# Mutating a helical minibinder against a DUF5615 domain

A tryptophan on a β-strand marks the site studied here on a bacterial DUF5615 domain-containing protein. Around it lie aliphatic strand residues, a helix of mixed polar and nonpolar character, and loops bearing an arginine and a tyrosine.

Target sequence: MKLLFDHNLSPQLVKLLADLFPESTHVYLLGMDQSEDQEVWNYAQNNDFTIVTRDSDYNELLTLRGFPPKVIWIRRGNCSTTAIETMLRSHLADIQALNDDLTLGVLTLY

Starting binder, 70 residues: SAREQLRTLIANFGQSVRNFGDSLRAAIRAGGGRLTPEVIAELERIVRQQRDTAEIYFDNFEKVLRRLAQ

This is the structural model for those sequences.
């Protein structure tokens, strides 16, 4: 499973989680940090990424276009990049279940 | 178009609700039909996830309906 971190998350997450998600990247590293949501969506779809984001911007695309790509939506309020790393690690089983589920397109984390 | 979007949301939300029911039944079957604490915890997880999914759909229904009202 490959994660694509949106602009509202730190690029440090790519390195911090490389042991679990070695093929993950960030929109900044792709030069897409100013791209429209639709463009990021299409990139994730074509390259088999799961989008990780802190806002609701991809929810409309998800409900209208369906998956892939799938979305991990982080709804926890103001928290450090380390807290987000810990959250993703502690939910690894849920993230793997999202990847394998033919019917679920979004995992919401608090 | 907003009309197409509404039709799509109706279909996709309907499928989401059917999948939710199937997941609940599968969790109960996996526990041998018994509602052990482990099965109840899994059912609660499935319910929480569906609530989050439904919120996403309701927000997008409202957005599409606003587009139709313009």
């Amino acid at each position: 499973m490959k994660l694509l971190f949106d602009h509202n998350l730190s690029p440090q997450l790519v390195k911090l989680l490389a042991d679990l998600f070695p093929e993950s990247t960030h929109v900044y590293l792709l030069g897409m940090d100013q791209s429209e949501d639709q463009e990021v969506w299409n990139y994730a779809q074509n390259n088999d990424f799961t989008i990780v984001t802190r806002d609701s911007d991809y929810n409309e695309l998800l409900t209208l276009r369906g998956f892939p790509p799938k979305v991990i939506w982080i709804r926890r309020g103001n928290c450090s990049t380390t807290a987000i790393e810990t959250m993703l690690r502690s939910h690894l089983a849920d993230i793997q279940a999202l990847n394998d589920d033919l019917t679920l397109g979004v995992l919401t984390l608090y | 178009s907003a009309r197409e979007q509404l039709r799509t949301l109706i279909a996709n939300f309907g499928q989401s609700v059917r999948n939710f029911g199937d997941s609940l039944r599968a969790a109960i079957r996996a526990g041998g039909g018994r509602l052990t604490p482990e099965v109840i915890a899994e059912l609660e997880r499935i319910v929480r996830q569906q609530r989050d999914t439904a919120e996403i759909y309701f927000d997008n229904f409202e957005k599409v309906l606003r587009r139709l009202a313009q």

Every structure and binding effect described here is computed, and none is measured at the bench.

The binder's first helix lies against target T63 and L64 and reaches T103. Its second helix crosses target W73 and V106, with salt bridges to target R75 and E60. Each trial mutates the best design so far, called the parent, and is compared with it.

## Trial 1: N19D, L35M, N60V

Binder N19, on helix 1, rests against target T103. Binder L35 sits in the loop with no lasting target contact, and N60, on helix 2, touches target E60.

Predicted binding is about the same, so the starting design remains the parent. The binder takes a different pose, with D19 hydrogen-bonding to the backbone of target T108 and V60 meeting target T63, while M35 stays off the interface. The new arrangement appears to be an even trade for the old one.

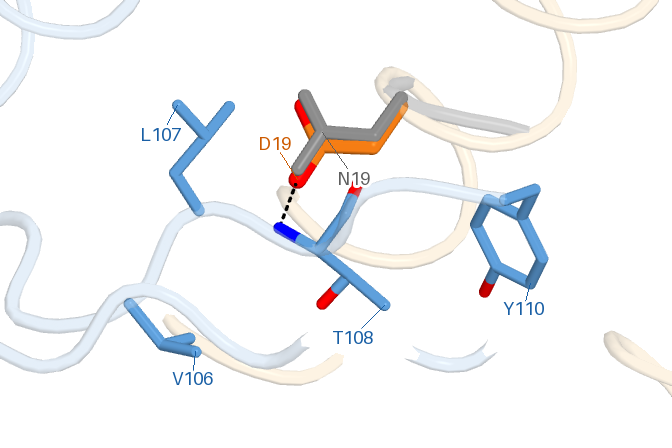
N19D near target V106, T108 and Y110, with the old binder laid onto the new pose, the old side chain gray, the new one orange and target residues blue. The close-ups each come from a single predicted structure, whose polar contacts are dashed; the description keeps to bonds found in a majority of the models.

## Trial 2: N19D, Q49N

N19D again adds a negative charge beside target T103. Binder Q49, on helix 2, touches target L104 and hydrogen-bonds to the backbone of target V106.

The pair is predicted to improve binding, and both mutations enter the parent. D19 still touches target T103. N49, one methylene shorter, keeps target L104 but gives up the backbone hydrogen bond. These contacts do not explain the gain, and neither mutation can be credited alone.

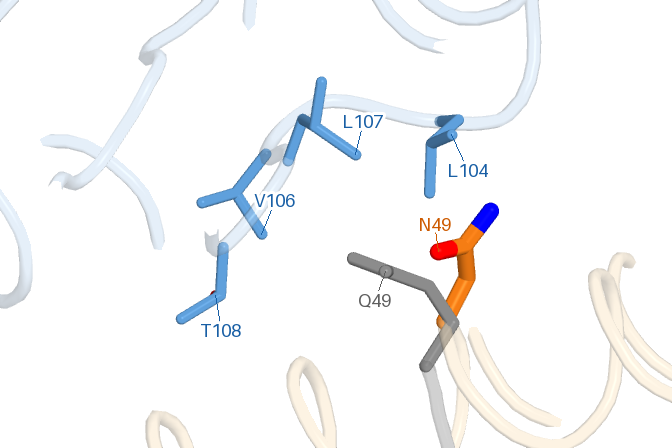
Q49N beside target L104, V106, L107 and T108.

## Trial 3: L9F, I56E, Y57F

Binder L9, on helix 1, lies against target T63 and L64. On helix 2, I56 nestles among target N59, W73 and V106, and Y57 leans on target T63.

Computed binding goes down sharply, and the parent is kept. The model finds no reliable placement for the variant. Burying a glutamate against tryptophan and valine is a plausible cause, although the larger ring at position 9 and the missing hydroxyl at 57 may contribute.

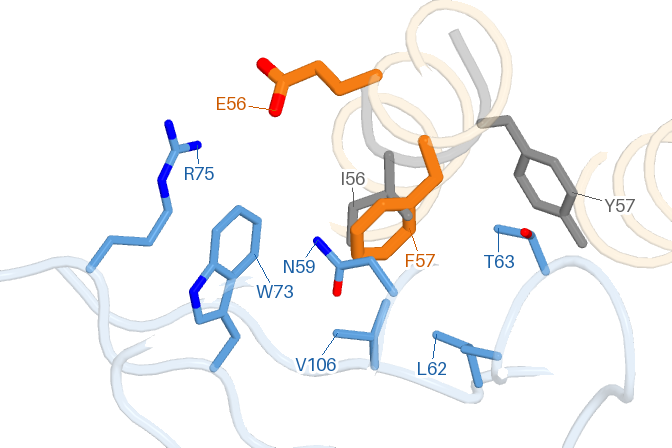
I56E and Y57F laid onto the parent's pose, near target N59, T63, W73 and V106.

## Trial 4: T8I, D52Y

Binder T8, on helix 1, touches target L64. Binder D52, on helix 2, sits against target T108 and Y110 and hydrogen-bonds to that tyrosine.

The variant is predicted to bind worse and is dropped. I8 still meets target L64, and Y52 retains both neighbors and a hydrogen bond to target Y110, so the contacts leave the loss unexplained. A compact carboxylate may simply suit this partner better than a bulky phenol does.

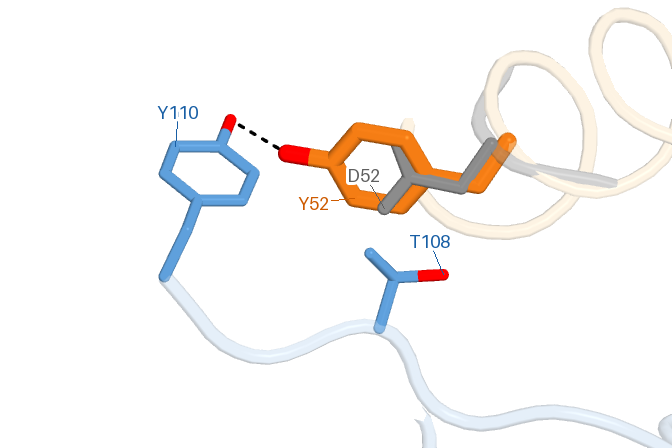
D52Y beside target T108 and Y110.

## Trial 5: T8W, D52L

Tryptophan replaces binder T8 next to target L64, and leucine replaces binder D52, the hydrogen-bond partner of target Y110.

Predicted binding is much weaker, with no dependable pose, and the parent stands. Leucine is branched like aspartate, but its side chain cannot form hydrogen bonds. That loss, crowding by the large indole, or both could account for the result.

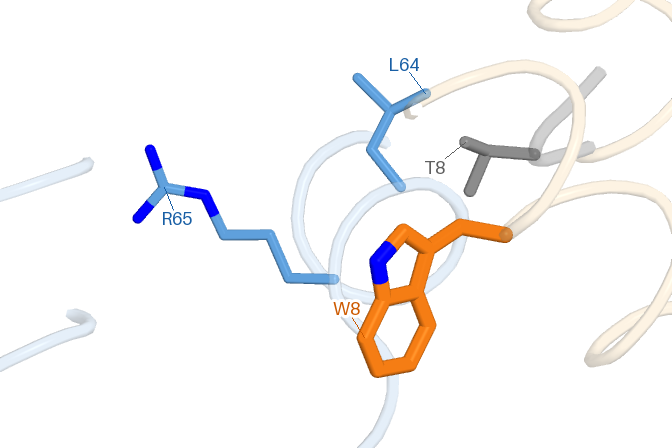
T8W near target L64 and R65.

## Trial 6: R51D, I56V, Y57E

All three mutations fall on helix 2. Binder R51 has no stable target contact, I56 touches target N59, W73 and V106, and Y57 covers target T63.

By the model, this variant is far less likely to bind, and it is set aside. No convincing complex forms. Replacing an aromatic ring with a carboxylate probably costs packing, and the added negative charge may sit poorly near target E60, but the three effects are not separated here.

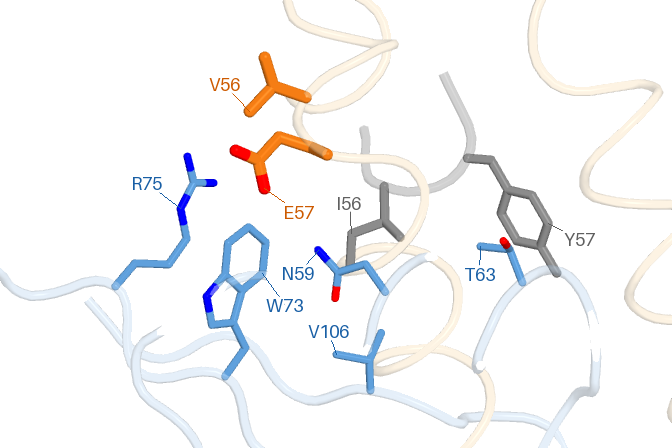
I56V and Y57E laid onto the parent's pose, with target N59, T63, W73 and V106.

## Trial 7: R45H, E55D

On helix 2, binder R45 only grazes target D94, while binder E55 forms a salt bridge with target R75.

The mutations are predicted to impair binding severely, and neither is kept. The binder's position becomes uncertain. Aspartate preserves the charge of glutamate with less reach, so it may fall short of target R75. The loss of the binder's arginine could also matter.

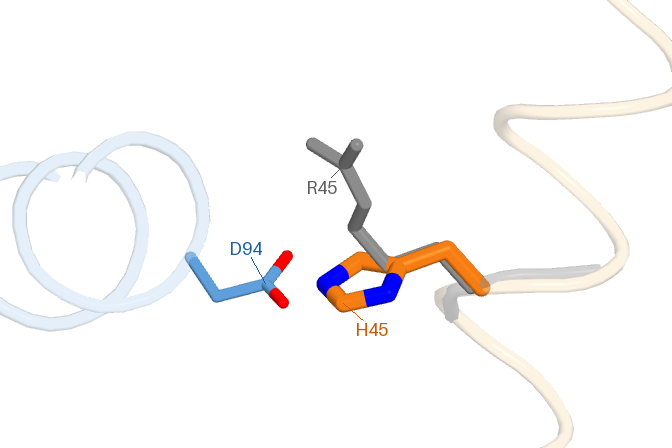
R45H laid onto the parent's pose, near target D94.

## Trial 8: V39T, E44Q, N60V

Binder V39 and E44 lie early in helix 2 without sustained target contacts. Farther along, N60 rests against target E60.

Computed binding goes up, and all three mutations join N19D and Q49N in the parent. T39 and Q44 remain off the interface, while V60 touches target N59 as well as E60. Valine may fit snugly against the carbon portions of those side chains. However, N60V brings no net gain in trial 1, so any benefit may depend on the pose or the accompanying mutations.

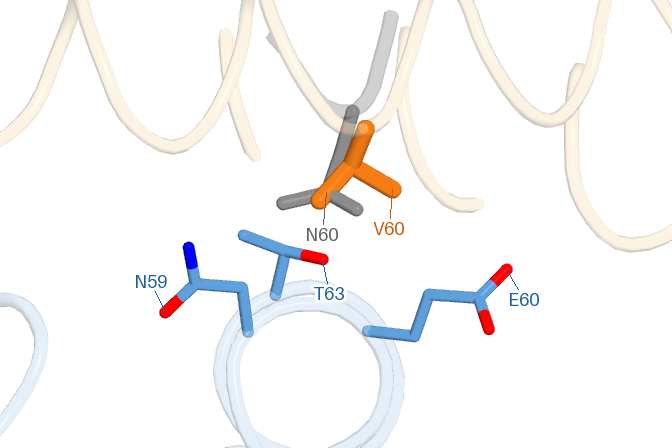
N60V beside target N59, E60 and T63.

## Trial 9: I56V, R67L

In the new parent, binder I56 touches target N59, W73, L104 and V106. Binder R67, near the end of helix 2, forms a salt bridge with target E60.

Predicted binding is essentially unchanged, and the parent is retained. V56 loses target L104 but holds its other neighbors, and L67 makes no lasting contact. Unless the two effects cancel, position 56 tolerates a slightly smaller hydrophobic side chain and this salt bridge is dispensable, perhaps because water competes well for charges near a helix end.

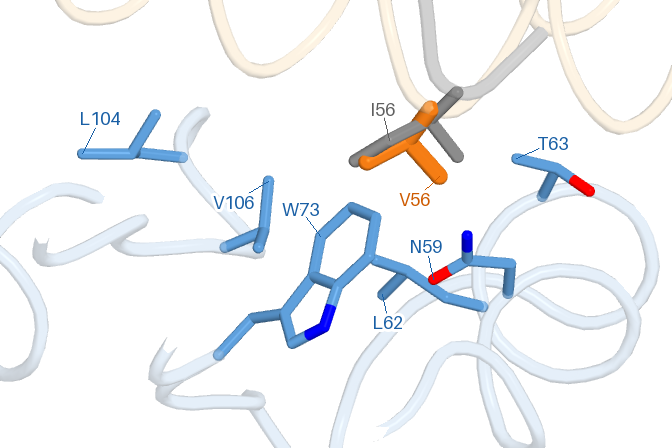
I56V among target N59, W73, L104 and V106.

## Trial 10: Y57D, R67E

Acidic residues replace binder Y57, which now lies against target T63 and L104, and binder R67, the partner of target E60.

The variant is predicted to bind far worse and is discarded, with no trustworthy pose to inspect. Aspartate cannot supply the broad surface of the tyrosine ring. E67 may also repel target E60, which would be a harsher change than merely removing the salt bridge.

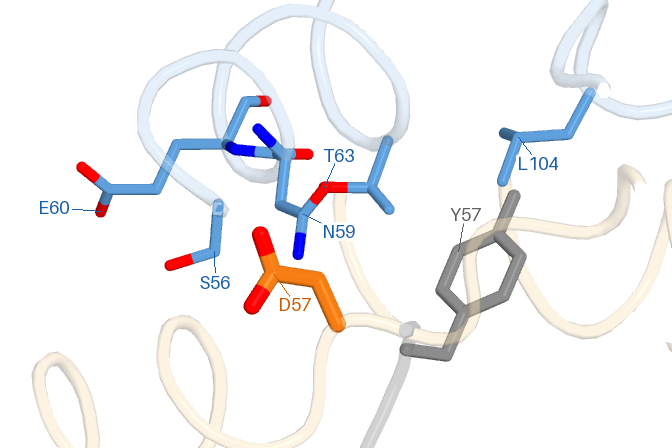
Y57D laid onto the parent's pose, near target N59, E60, T63 and L104.

## Trial 11: L9P, Y57F, R67P

Prolines replace binder L9, which touches target T63 and L64, and binder R67, which pairs with target E60. Binder Y57, against target T63 and L104, loses its hydroxyl.

Computed binding falls steeply, and the parent stays. The model cannot settle on a bound arrangement. Proline lacks the backbone NH that a helix needs, so L9P probably distorts helix 1 where it meets the target. Any effect of Y57F is obscured.

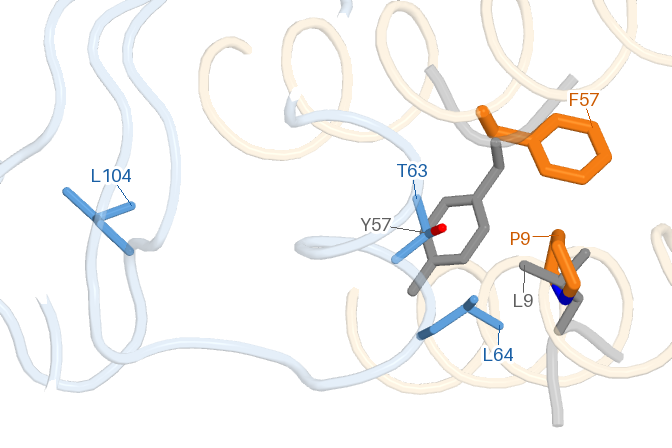
L9P and Y57F near target T63, L64 and L104.

## Trial 12: N12Y, D52Q

Binder N12, on helix 1, hydrogen-bonds to the backbone of target T63. Binder D52 hydrogen-bonds to target Y110.

Binding is much less likely, by the model, and the mutations are dropped. No clear pose emerges. Hydrogen bonds need particular distances and angles, so lengthening both short side chains may undo a polar anchor on each helix at once.

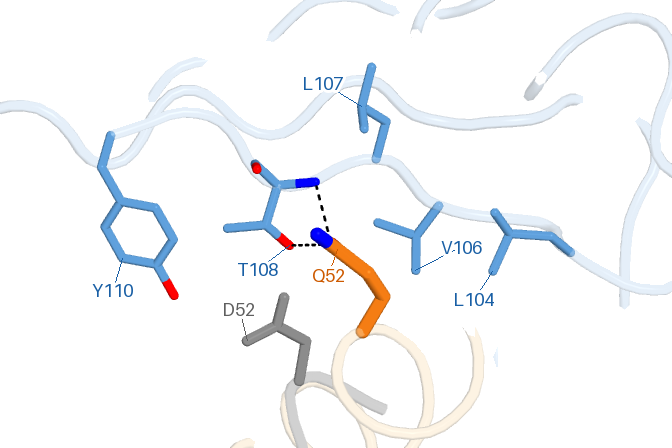
D52Q near target V106, T108 and Y110.

## Trial 13: Y57Q, R67Y

Glutamine replaces the ring of binder Y57 over target T63 and L104, and tyrosine replaces binder R67 opposite target E60.

Predicted binding is far weaker, the placement is unreliable, and the parent is unchanged. Since trial 9 tolerates losing the salt bridge, suspicion falls on Y57Q, whose flexible amide would replace aromatic packing poorly. A cost specific to Y67 remains possible.

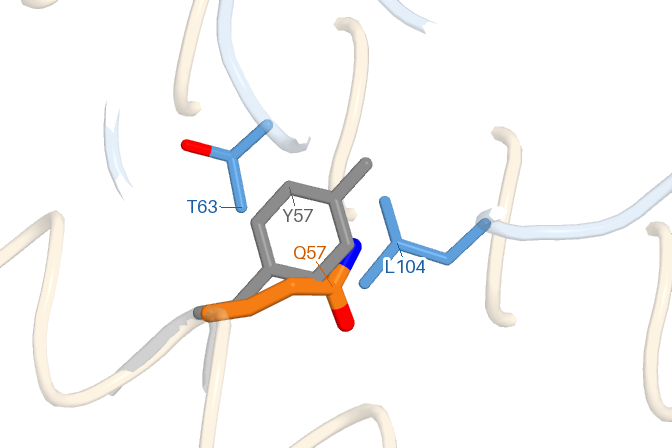
Y57Q laid onto the parent's pose, beside target T63 and L104.

## Trial 14: D52T, T53W, R67Y

Along helix 2, binder D52 hydrogen-bonds to target Y110, T53 touches target L104, and R67 pairs with target E60.

Together the mutations are predicted to impair binding greatly, and none is carried forward. W53 reaches target L62, F67, G105 and V106, but T52 meets target V106 without the bond to Y110, and Y67 has no stable partner. The indole's broad contact apparently fails to repay the lost polar interactions, and its bulk may disturb how the helix sits.

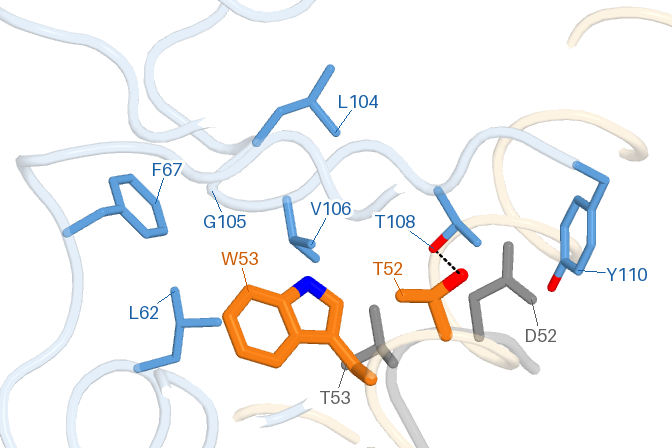
T53W and D52T with target L62, F67, G105, V106 and Y110.

## Trial 15: Y57G, R67L

Glycine removes the side chain of binder Y57 from target T63 and L104. R67L again takes away the charge facing target E60.

The variant is predicted to bind much worse, lacks a credible pose and is rejected. R67L is tolerated in trial 9 on the same parent, which points strongly to Y57G. Glycine would both leave a gap at the interface and loosen the helix.

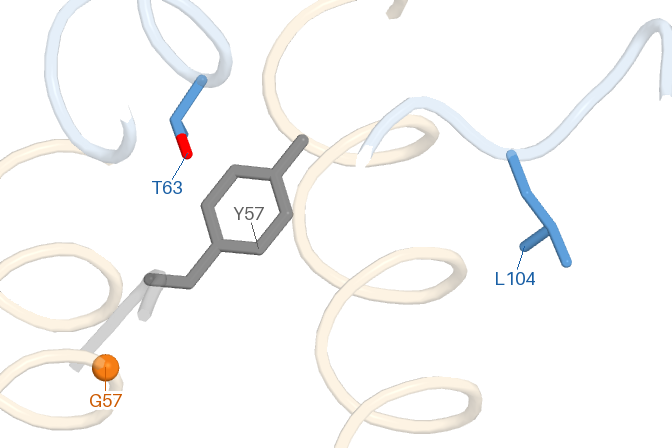
Y57G beside target T63 and L104.

## Trial 16: T8W, D52S, K63T

Binder T8 touches target L64, and D52 hydrogen-bonds to target Y110. Binder K63, on helix 2, just brushes target S56.

Computed binding drops a long way, so the parent stands. The model offers no firm placement. Serine may be too short to reach target Y110, but T8W is shared with trial 5 and could be responsible in both.

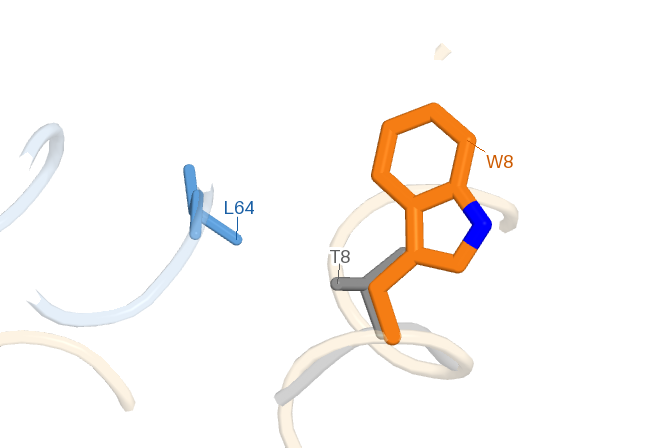
T8W laid onto the parent's pose, beside target L64.

## Trial 17: Q50H, A54V

Binder Q50 and A54 sit about a turn apart on helix 2, and neither has a lasting contact with the target.

Predicted binding is stronger, and both mutations are kept. H50 and V54 also stay off the interface, so direct contacts do not explain the gain. They may alter how the binder's helices fit together and present their binding face.

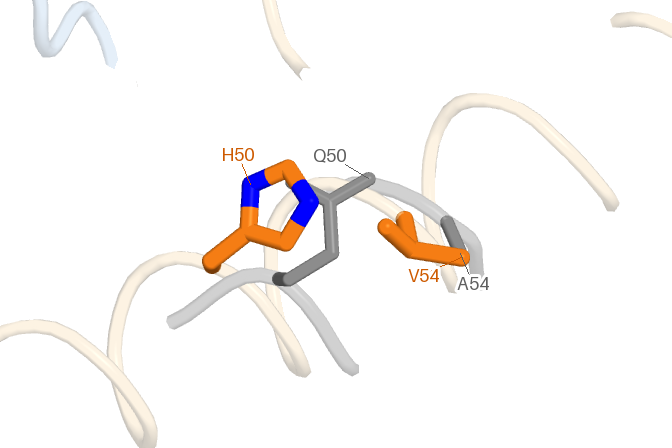
Q50H and A54V, with no target residue close enough to be drawn.

## The resulting design

The best design overall comes from trial 17. It carries N19D, V39T, E44Q, Q49N, Q50H, A54V and N60V, and is predicted to bind far better than the start, with a confidently modelled interface.

Final sequence: SAREQLRTLIANFGQSVRDFGDSLRAAIRAGGGRLTPETIAELQRIVRNHRDTVEIYFDVFEKVLRRLAQ

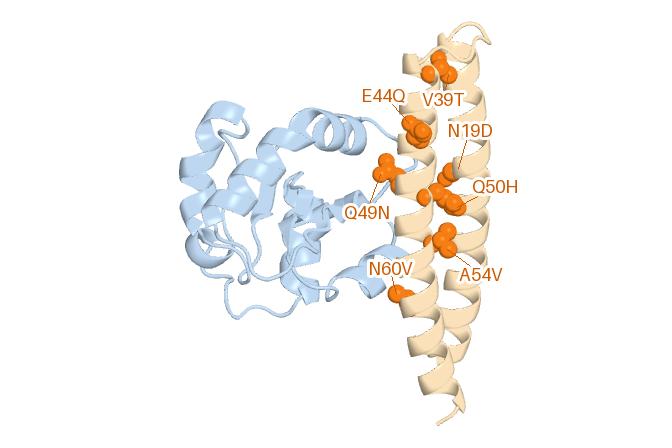
The final complex, with the target pale blue, the binder pale orange and side chains that differ from the start as orange spheres.

## What this target wants from a binder

The predictions favor a nonpolar center on helix 2, with isoleucine or valine at binder position 56 against target N59, W73 and V106, and tyrosine at 57 against target T63. Every variant lacking that tyrosine has much weaker predicted binding, although each carries other mutations too. Binder N49 meets target L104 on one side of this center, and V60 meets target N59 and E60 on the other. On helix 1, Q5, T8 and L9 gather around target L64, and D19 touches target T103.

Around this packing, the model prefers polar side chains of particular lengths: binder N12 for the backbone of target T63, D52 for target Y110, and E55 for target R75. The salt bridge from binder R67 to target E60 looks optional.

The predictions argue against acids at binder positions 56 and 57, tryptophan at 8 or 53, and helix-breaking residues along the binding face. These preferences are inferred from combined mutations. They favor preserving the central contacts while varying the rim and positions away from the target, where four of the seven retained mutations lie.